# Editing a nanobody against a pyridoxamine 5'-phosphate oxidase family protein

The target was a pyridoxamine 5'-phosphate oxidase family protein from Chloroflexota.

Target sequence: MKIESFAEIVEEVIAVAHEQVWCSVGTVDAHNRPHVRLLHPIWSREGDTATGWILTNRHSVKAKHLAHSPYVSLCYDRDIVKPLTVDCHAEWIDDVAEIHRVYAWFKATPPPLGYDPGIIWQSSDDPKLGLLKLTPYRATLGHLGGEWRYWRP

Starting nanobody, numbered sequentially: QVQLQESGGGLVQAGGSLRLSCAASGNIDSILINGWYRQAPGKERELVASISSNDSTNYADSVKGRFTISRDNAKNTVYLQMNSLKPEDTAVYYCAASEDGFPFLGTSLELFYDYWGQGTQVTVSS

In silico complex, binder last:
């Protein structure tokens, strides 16, 4: 079933993402070849849409991919009956105040969704620490043996 | 691309010590976590120790208090100091590196490591 507005499904998209916690995240290299890794976004409701936030390595291979193509495809598939895919524009946030805010927010969020980033990073000032902001433009809420709901621009 | 090269393996008597080294080259700025794994004959590969970019360390229960992981950033080298060695420590030891941090636990951690060395044999005689 086609969804006319992301607002119609955004609460359920966030709920599914936060229940599953980890997702596969696809990027594209300079030769148009796909690459995938596991990442741990936390999502915030932004009115009629959602923003995904990832604390991740600013110096990673995926950072090179995103410099070439600033788009990601996410798949939450721990529950095979109810897969979620989200396609996003990805933007690095270099604002130090925002990095500190999100670092503290991840640490304050209860597990298993939240975690202490200090298990990986020296501090919120760690030079390898990057903040990636995800803005959805496409989403599909799957239901194996039921009705699939999708939002497309 | 990252290359990892282990050294320092060998034959040692029980109760002895060895220090393994893992030299990293290539795109080393992409490394966030370093680890040491081992595989004894007929067994699955298991985590021995890991160290994050913030110097946080994690150890397998079987090596706690005997093994120490450390890093020299100036040399781009990770070490595993192995003291009070036992015959059951006999294995091929592999260094590994990962670009992404994981708030993680469990035996499947090796699936998240992007780079692996060729391994170095450690043999502890009784």
């Amino acid at each position: 079933m086609k969804i006319e507005s992301f607002a119609e499904i955004v609460e359920e998209v966030i709920a599914v993402a936060h229940e599953q916690v980890w997702c596969s995240v696809g990027t594209v290299d300079a030769h148009n070849r796909p690459h995938v890794r596991l990442l741990h976004p936390i999502w915030s409701r932004e009115g009629d849409t959602a923003t995904g936030w990832i604390l991740t390595n600013r110096h990673s291979v995926k950072a090179k991919h995103l410099a070439h193509s600033p788009y990601v495809s996410l798949c939450y598939d721990r529950d095979i009956v109810k897969p979620l895919t989200v396609d996003c524009h990805a933007e690095w946030i270099d604002d130090v105040a925002e990095i500190h805010r999100v670092y503290a927010w991840f640490k304050a969020t209860p597990p298993p969704l939240g975690y202490d980033p200090g298990i990986i990073w020296q501090s919120s000032d760690d030079p390898k620490l990057g903040l990636l902001k995800l803005t959805p433009y496409r989403a599909t809420l799957g239901h194996l043996g039921g009705e699939w709901r999708y939002w497309r621009p | 691309q990252v290359q990892l090269q282990e050294s320092g393996g060998g034959l040692v008597q029980a109760g002895g010590s060895l220090r393994l080294s893992c030299a990293a080259s290539g795109n080393i700025d992409s490394i966030l976590i370093n680890g040491w794994y081992r595989q004894a004959p007929g067994k699955e590969r298991e985590l021995v120790a890991s160290i994050s970019s913030n110097d946080s360390t994690n150890y397998a229960d079987s090596v706690k208090g005997r093994f120490t992981i450390s890093r020299d950033n100036a040399k781009n080298t990770v070490y595993l100091q192995m003291n009070s060695l036992k015959p059951e420590d006999t294995a091929v030891y592999y260094c590994a590196a990962s670009e992404d941090g994981f708030p993680f636990l469990g035996t499947s951690l090796e699936l998240f490591y992007d780079y692996w060395g060729q391994g170095t044999q450690v043999t502890v005689s009784s």

All structures and binding outcomes described here were computed, not measured.

## Round 1: p.Glu99Asp, p.Asp100Pro, p.Gly101Phe

These CDR3 edits greatly reduced predicted binding relative to the starting design. Originally, Glu99 lay against target Ser60 and Val61, while Asp100 hydrogen-bonded to target Thr56 and formed a salt bridge with Lys62. The variant could not be placed reliably, so its contacts were unknown, but proline offers neither aspartate's charge nor its side-chain hydrogen bonding.

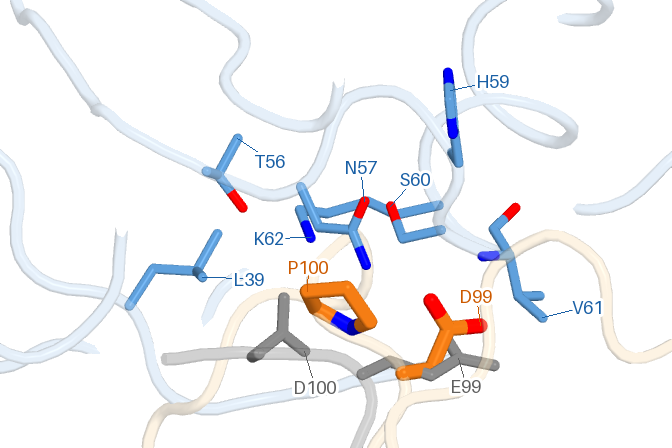
Edits p.Glu99Asp and p.Asp100Pro, overlaid on the earlier pose near target Thr56, Val61 and Lys62, with old side chains gray, new ones orange and target residues blue. Here and below, any dashes link polar atoms that lie close in one sampled model; the text goes by what most predictions agree on, which may be fewer bonds.

## Round 2: p.Ser30Asn, p.Leu32Tyr, p.Gly101Ala

Predicted affinity decreased sharply, and no dependable complex emerged. In CDR1, the Ser30 backbone had hydrogen-bonded to target Asn57, and Leu32 had rested on target Ile120 and Trp121. Tyrosine may have fitted that hydrophobic patch poorly, or alanine may have restricted a CDR3 bend that glycine allowed.

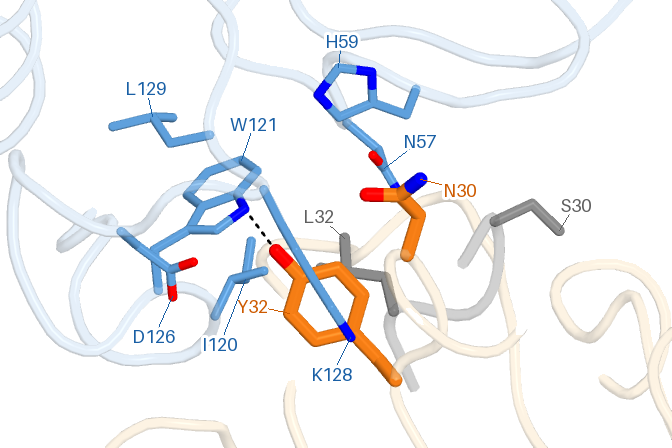
Edits p.Leu32Tyr and p.Ser30Asn with target Asn57, Ile120 and Trp121.

## Round 3: p.Ser53Pro, p.Glu99Leu, p.Phe112Ile

Predicted binding was much reduced, leaving the binder's placement uncertain. Ser53 in CDR2 had hydrogen-bonded to the target's Ile120 backbone through a hydroxyl that proline lacks. The other edits changed residues facing target Val61 and Leu38, so the cause was not isolated.

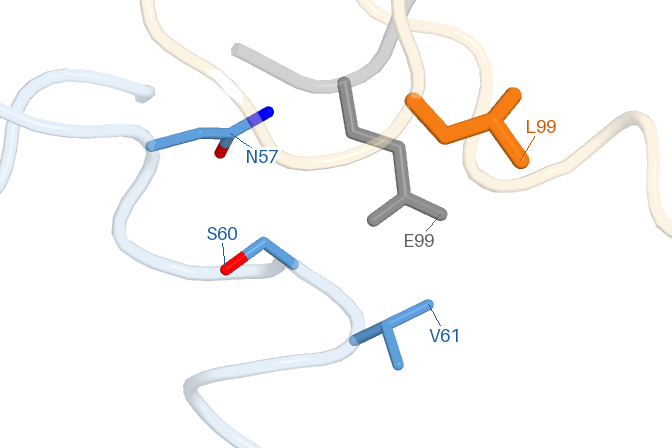
Edit p.Glu99Leu with target Asn57, Ser60 and Val61.

## Round 4: p.Asn27His, p.Asp100Ala, p.Phe102Glu

This combination brought a large decrease in predicted affinity and no trustworthy pose. Binder Asn27 and Phe102 had only grazed the target, making removal of the Asp100 carboxylate a plausible cause. Glutamate at 102 may also have been unwelcome near the target's nonpolar Trp22, Ile119 and Ile120.

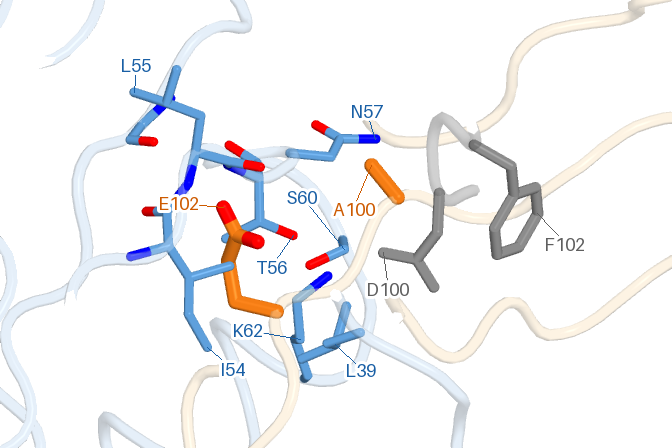
Edits p.Phe102Glu and p.Asp100Ala, overlaid on the earlier pose near target Leu39, Thr56 and Lys62.

## Round 5: p.Ile31Gly, p.Leu32Asn, p.Ser53Asp

Predicted binding was strongly reduced, and the bound arrangement was unresolved. Binder Ile31 had made a backbone hydrogen bond to target Lys128. Glycine may have loosened this stretch of CDR1, while polar Asn32 and charged Asp53 probably suited the surface around target Ile120 poorly.

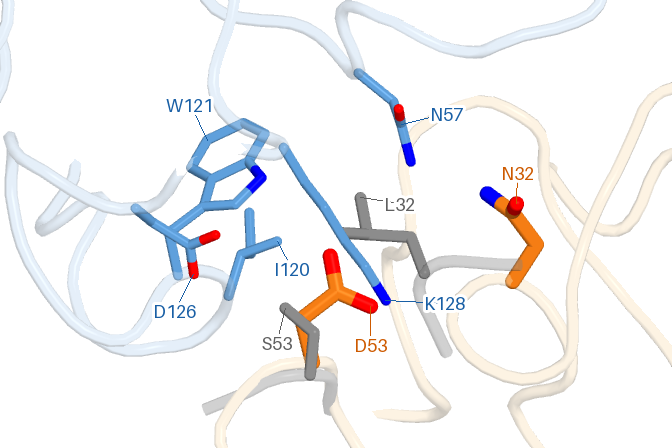
Edits p.Ser53Asp and p.Leu32Asn with target Ile120, Trp121 and Asp126.

## Round 6: p.Ser52Trp, p.Asn54Leu, p.Phe112Ile

Predicted binding was essentially unchanged, so the starting sequence remained the best design so far. Binder positions 52 and 54 gave up hydrogen bonds to the target backbone from Gly118 to Trp121. Instead, Trp52 leaned on target Ile120 and Gln122, and Leu54 on target Asp126, while position 112 lost target Leu38. The new packing, with fresh hydrogen bonds from binder Ser53 and Ser56, may have offset the losses.

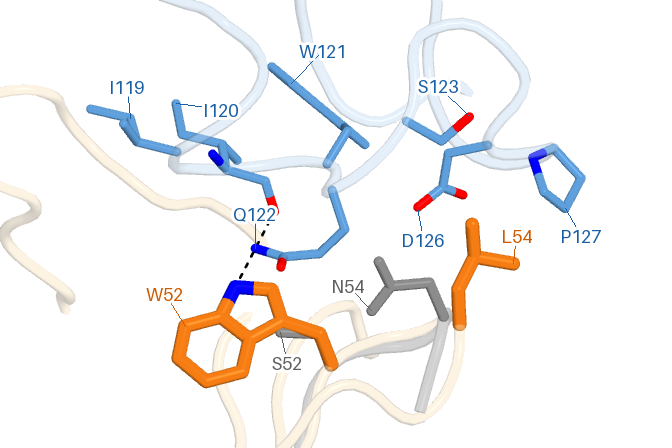
Edits p.Asn54Leu and p.Ser52Trp near target Ile120, Gln122 and Asp126, with the old binder overlaid on the new pose.

## Round 7: p.Ile31Glu, p.Glu99Tyr, p.Gly101Met

Predicted affinity decreased steeply, with no reliable placement on the target. Tyrosine may have crowded target Ser60 and Val61, where binder Glu99 had fitted. Binder Gly101 had only brushed target Ile120, yet all three variants replacing it lost a defined pose, suggesting a role in loop shape.

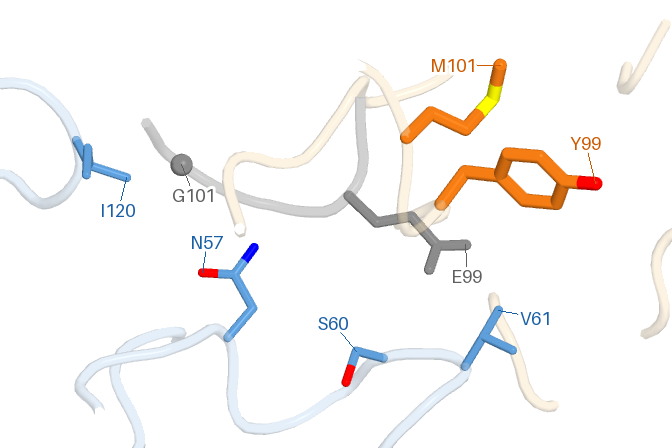
Edits p.Glu99Tyr and p.Gly101Met with target Ser60, Val61 and Ile120.

## Round 8: p.Leu32Phe, p.Asn54Tyr, p.Tyr115Arg

These edits reduced predicted binding. Binder Phe32 touched target Asn57 and Ile120 but lost leucine's contact with Trp121. Tyr54 preserved asparagine's packing but, of its hydrogen bonds, kept only the one to target Gly118, and binder Arg115 found no stable partner. A new salt bridge from binder Asp100 to target Arg37 apparently did not compensate.

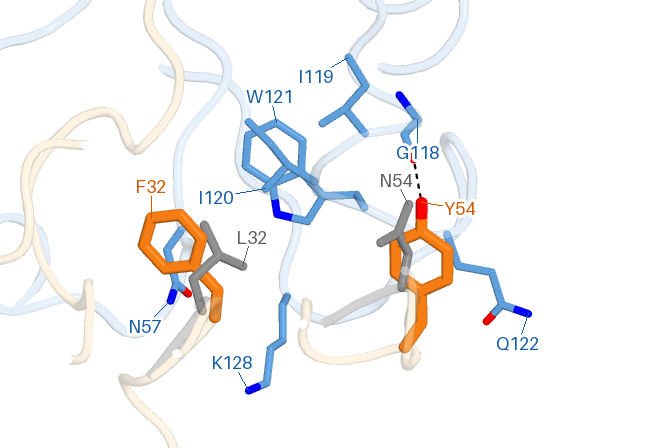
Edits p.Asn54Tyr and p.Leu32Phe with target Asn57, Gly118, Ile120 and Trp121.

## Round 9: p.Ser52Thr, p.Asn54Ala, p.Leu105Phe

Predicted binding improved, and all three edits were carried forward. Binder Thr52 kept serine's hydrogen bond to the target's Ile119 backbone and, with one more methyl group, also packed against that residue. Ala54 shed asparagine's side-chain hydrogen bonds but retained the backbone bond to target Ile120 and packing against Ile120 and Trp121.

In CDR3, Phe105 reached target Trp22, whereas leucine had made no lasting contact. Unedited binder Ser56 also engaged target Ile119. Better coverage of these hydrophobic residues plausibly explained the gain, though no single edit could be credited.

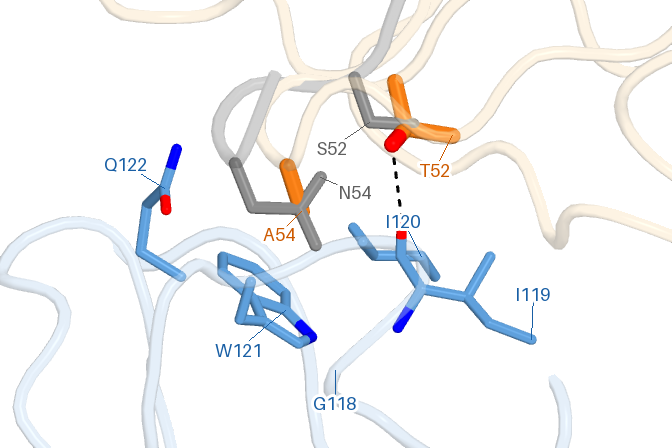
Edits p.Asn54Ala and p.Ser52Thr beside target Gly118 through Gln122.

## Round 10: p.Glu99Thr, p.Phe105Leu, p.Tyr115Asp

Against the round 9 design, predicted binding was about unchanged, and the edits were not kept. Thr99 retained a backbone hydrogen bond to target Asn57 but left Ser60 and Val61, and binder Asp115 made no steady contact. Leu105 exchanged target Trp22 for Ile119 and Ile120, suggesting that either hydrophobic side chain could serve here.

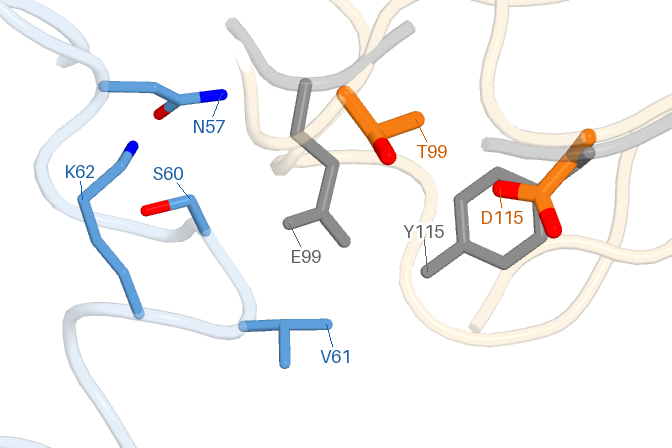
Binder edits p.Glu99Thr and p.Tyr115Asp with target Asn57, Ser60 and Val61.

## Round 11: p.Ile28Thr, p.Ser56Thr, p.Phe112Val

Predicted affinity held roughly steady, leaving the best design so far in place. Binder Thr56 reproduced serine's hydrogen bond and packing with target Ile119, and position 28 still only skimmed target Lys128. The smaller Val112 lost phenylalanine's contacts with target Trp22 and Leu38, perhaps balanced by binder Pro103 settling against Trp22.

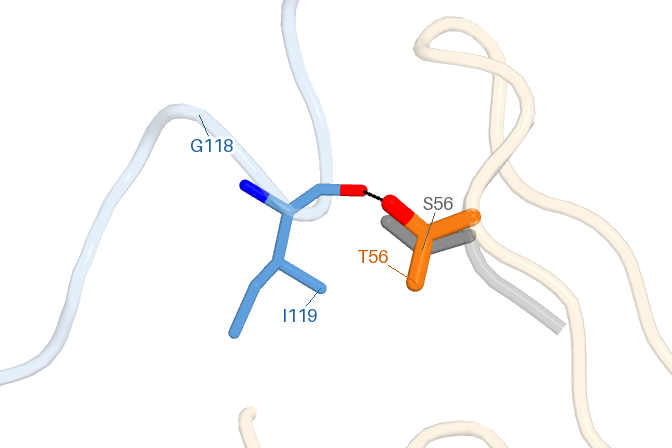
Binder edit p.Ser56Thr beside target Gly118 and Ile119.

## Round 12: p.Asp29Tyr, p.Ala54Ser, p.Asp100Tyr

A large reduction in predicted binding followed. Binder Tyr100 lay against target Arg37 but lost aspartate's packing with Leu39, hydrogen bond to Thr56 and salt bridge with Lys62. That loss probably outweighed Tyr29's new packing against target His59 and Ser54's added hydrogen bonds to the target backbone.

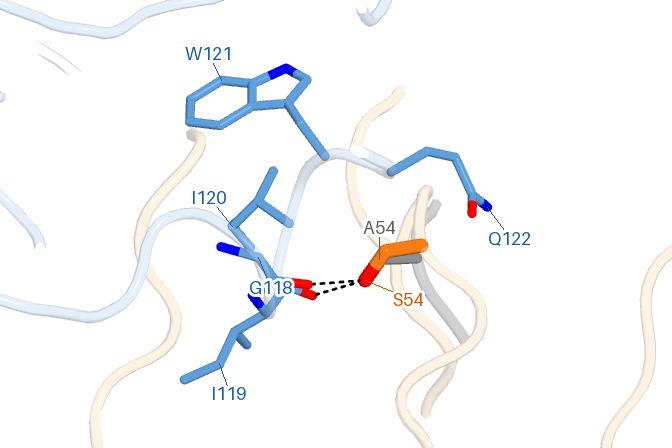
Edit p.Ala54Ser beside target Gly118 through Gln122.

## Round 13: p.Ile28Thr, p.Ser98Ala, p.Phe102Val

These edits left predicted binding effectively unchanged and were not retained. Binder positions 28 and 98 had little contact before or after. Val102 stayed against target Trp22 but lost phenylalanine's reach to target His40 and Tyr115, suggesting that those two contacts were dispensable here.

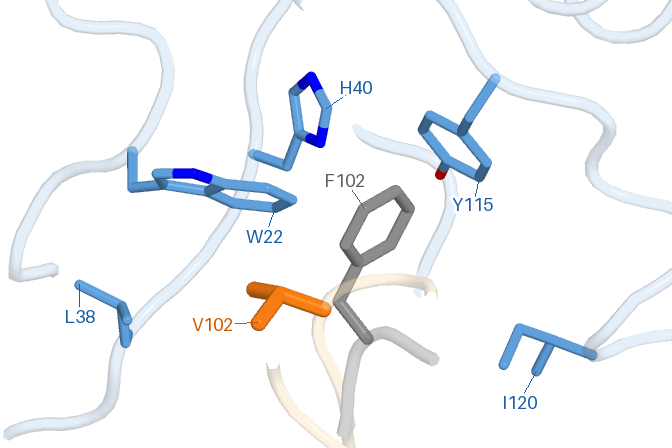
Edit p.Phe102Val with target Trp22, His40 and Tyr115.

## Round 14: p.Leu32His, p.Phe102Leu, p.Leu111Glu

Predicted affinity decreased greatly. Binder Leu32 had nestled among target Asn57, Ile120, Trp121 and Lys128; the more polar histidine held none of them, and binder Ala54 also lost its packing. Leu102 still met target Trp22, and position 111 had hardly engaged the target, so disruption around position 32 seemed the likeliest explanation.

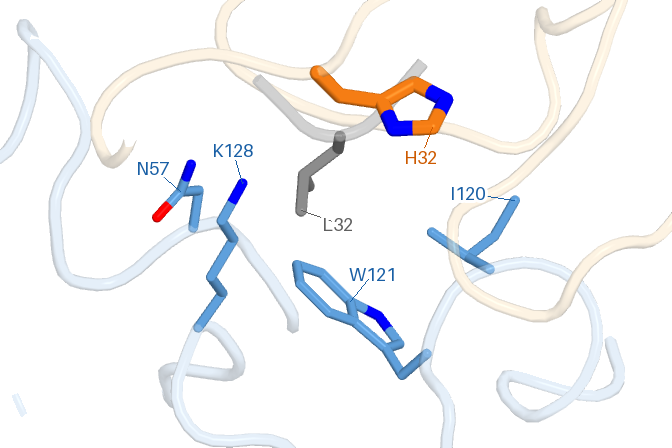
Edit p.Leu32His with target Asn57, Ile120, Trp121 and Lys128.

## Round 15: p.Ser56Thr, p.Leu109Arg, p.Phe112Trp

Predicted affinity increased, and all three edits entered the best design so far. Binder Trp112 kept target Leu38 and exchanged Trp22 for Arg37; a broad indole ring is well suited to lying against arginine. Binder Thr56 preserved serine's contacts, and position 109 still had no stable partner. Elsewhere, binder Phe105 took over target Ile119 and Ile120 from binder Pro103. The tryptophan was a plausible contributor but was never tested alone.

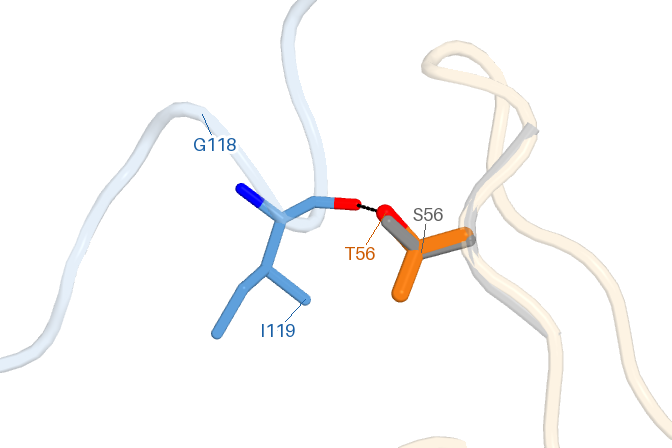
Binder edit p.Ser56Thr with target Gly118 and Ile119.

## Round 16: p.Asp29Phe, p.Asp100Asn, p.Phe102Ser

Relative to the round 15 design, predicted binding was reduced. Neutral Asn100 replaced the salt bridge to target Lys62 with a hydrogen bond and lost target Thr56. Ser102 kept target Trp22 but no longer reached Leu38. Phe29's new packing against target His59 and Lys128 apparently could not repay the lost charge pairing and hydrophobic surface.

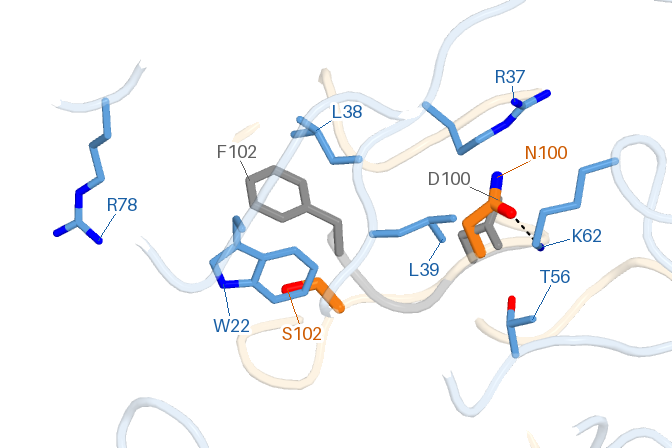
Edits p.Asp100Asn and p.Phe102Ser with target Trp22, Leu38, Thr56 and Lys62.

## Round 17: p.Asn34Thr, p.Gly106Leu, p.Trp112Val

This set decreased predicted affinity. Binder Val112 retained target Leu38 but lost Arg37, while position 34 remained without steady contact. Binder Leu106 reached target Trp22 as neighbouring Phe105 lost target Trp22 and Ile119, so the added side chain may have displaced existing packing.

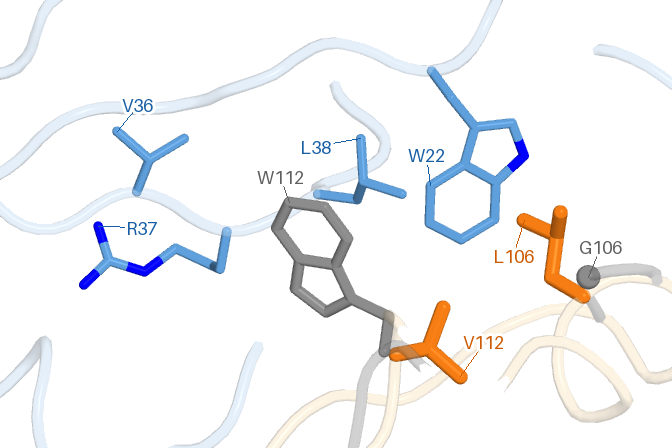
Edits p.Trp112Val and p.Gly106Leu with target Trp22, Arg37 and Leu38.

## The final design

The round 15 design was best overall, with predicted binding greatly improved over the start. It carried p.Ser52Thr, p.Asn54Ala, p.Ser56Thr, p.Leu105Phe, p.Leu109Arg and p.Phe112Trp, and its interface was modelled with confidence.

Final sequence: QVQLQESGGGLVQAGGSLRLSCAASGNIDSILINGWYRQAPGKERELVASITSADTTNYADSVKGRFTISRDNAKNTVYLQMNSLKPEDTAVYYCAASEDGFPFFGTSRELWYDYWGQGTQVTVSS

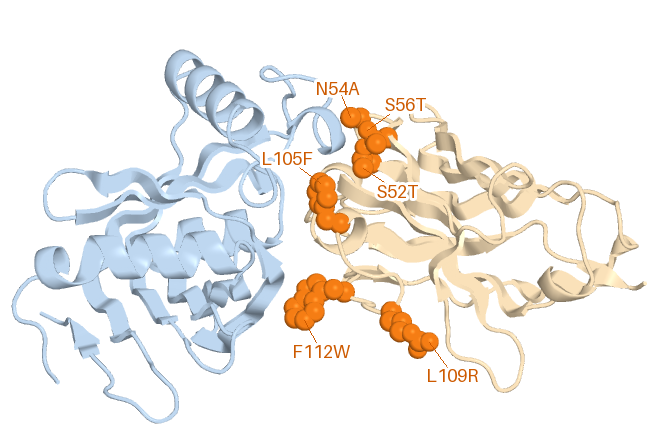
The final complex, with the target pale blue, the binder pale orange and side chains differing from the start as orange spheres.

## What this target wants from a binder

Along the target's Ile119 to Gln122 stretch, the predictions favored hydrogen bonds to its backbone combined with compact hydrophobic packing. Binder Thr52, Ser53 and Thr56 supplied hydroxyls, while Leu32 and Ala54 covered target Ile120 and Trp121.

In CDR3, they favored aspartate at 100, facing target Thr56 and Lys62, and hydrophobic side chains at 102, 105 and 112, around target Trp22, Arg37 and Leu38. The best design used aromatics at all three, although smaller nonpolar residues were sometimes tolerated.

The predictions argued against replacing binder Leu32 with polar or aromatic residues, removing the charge of Asp100, or giving Gly101 a side chain. Every such variant had reduced predicted binding, but because edits always came in groups, these preferences remained inferences.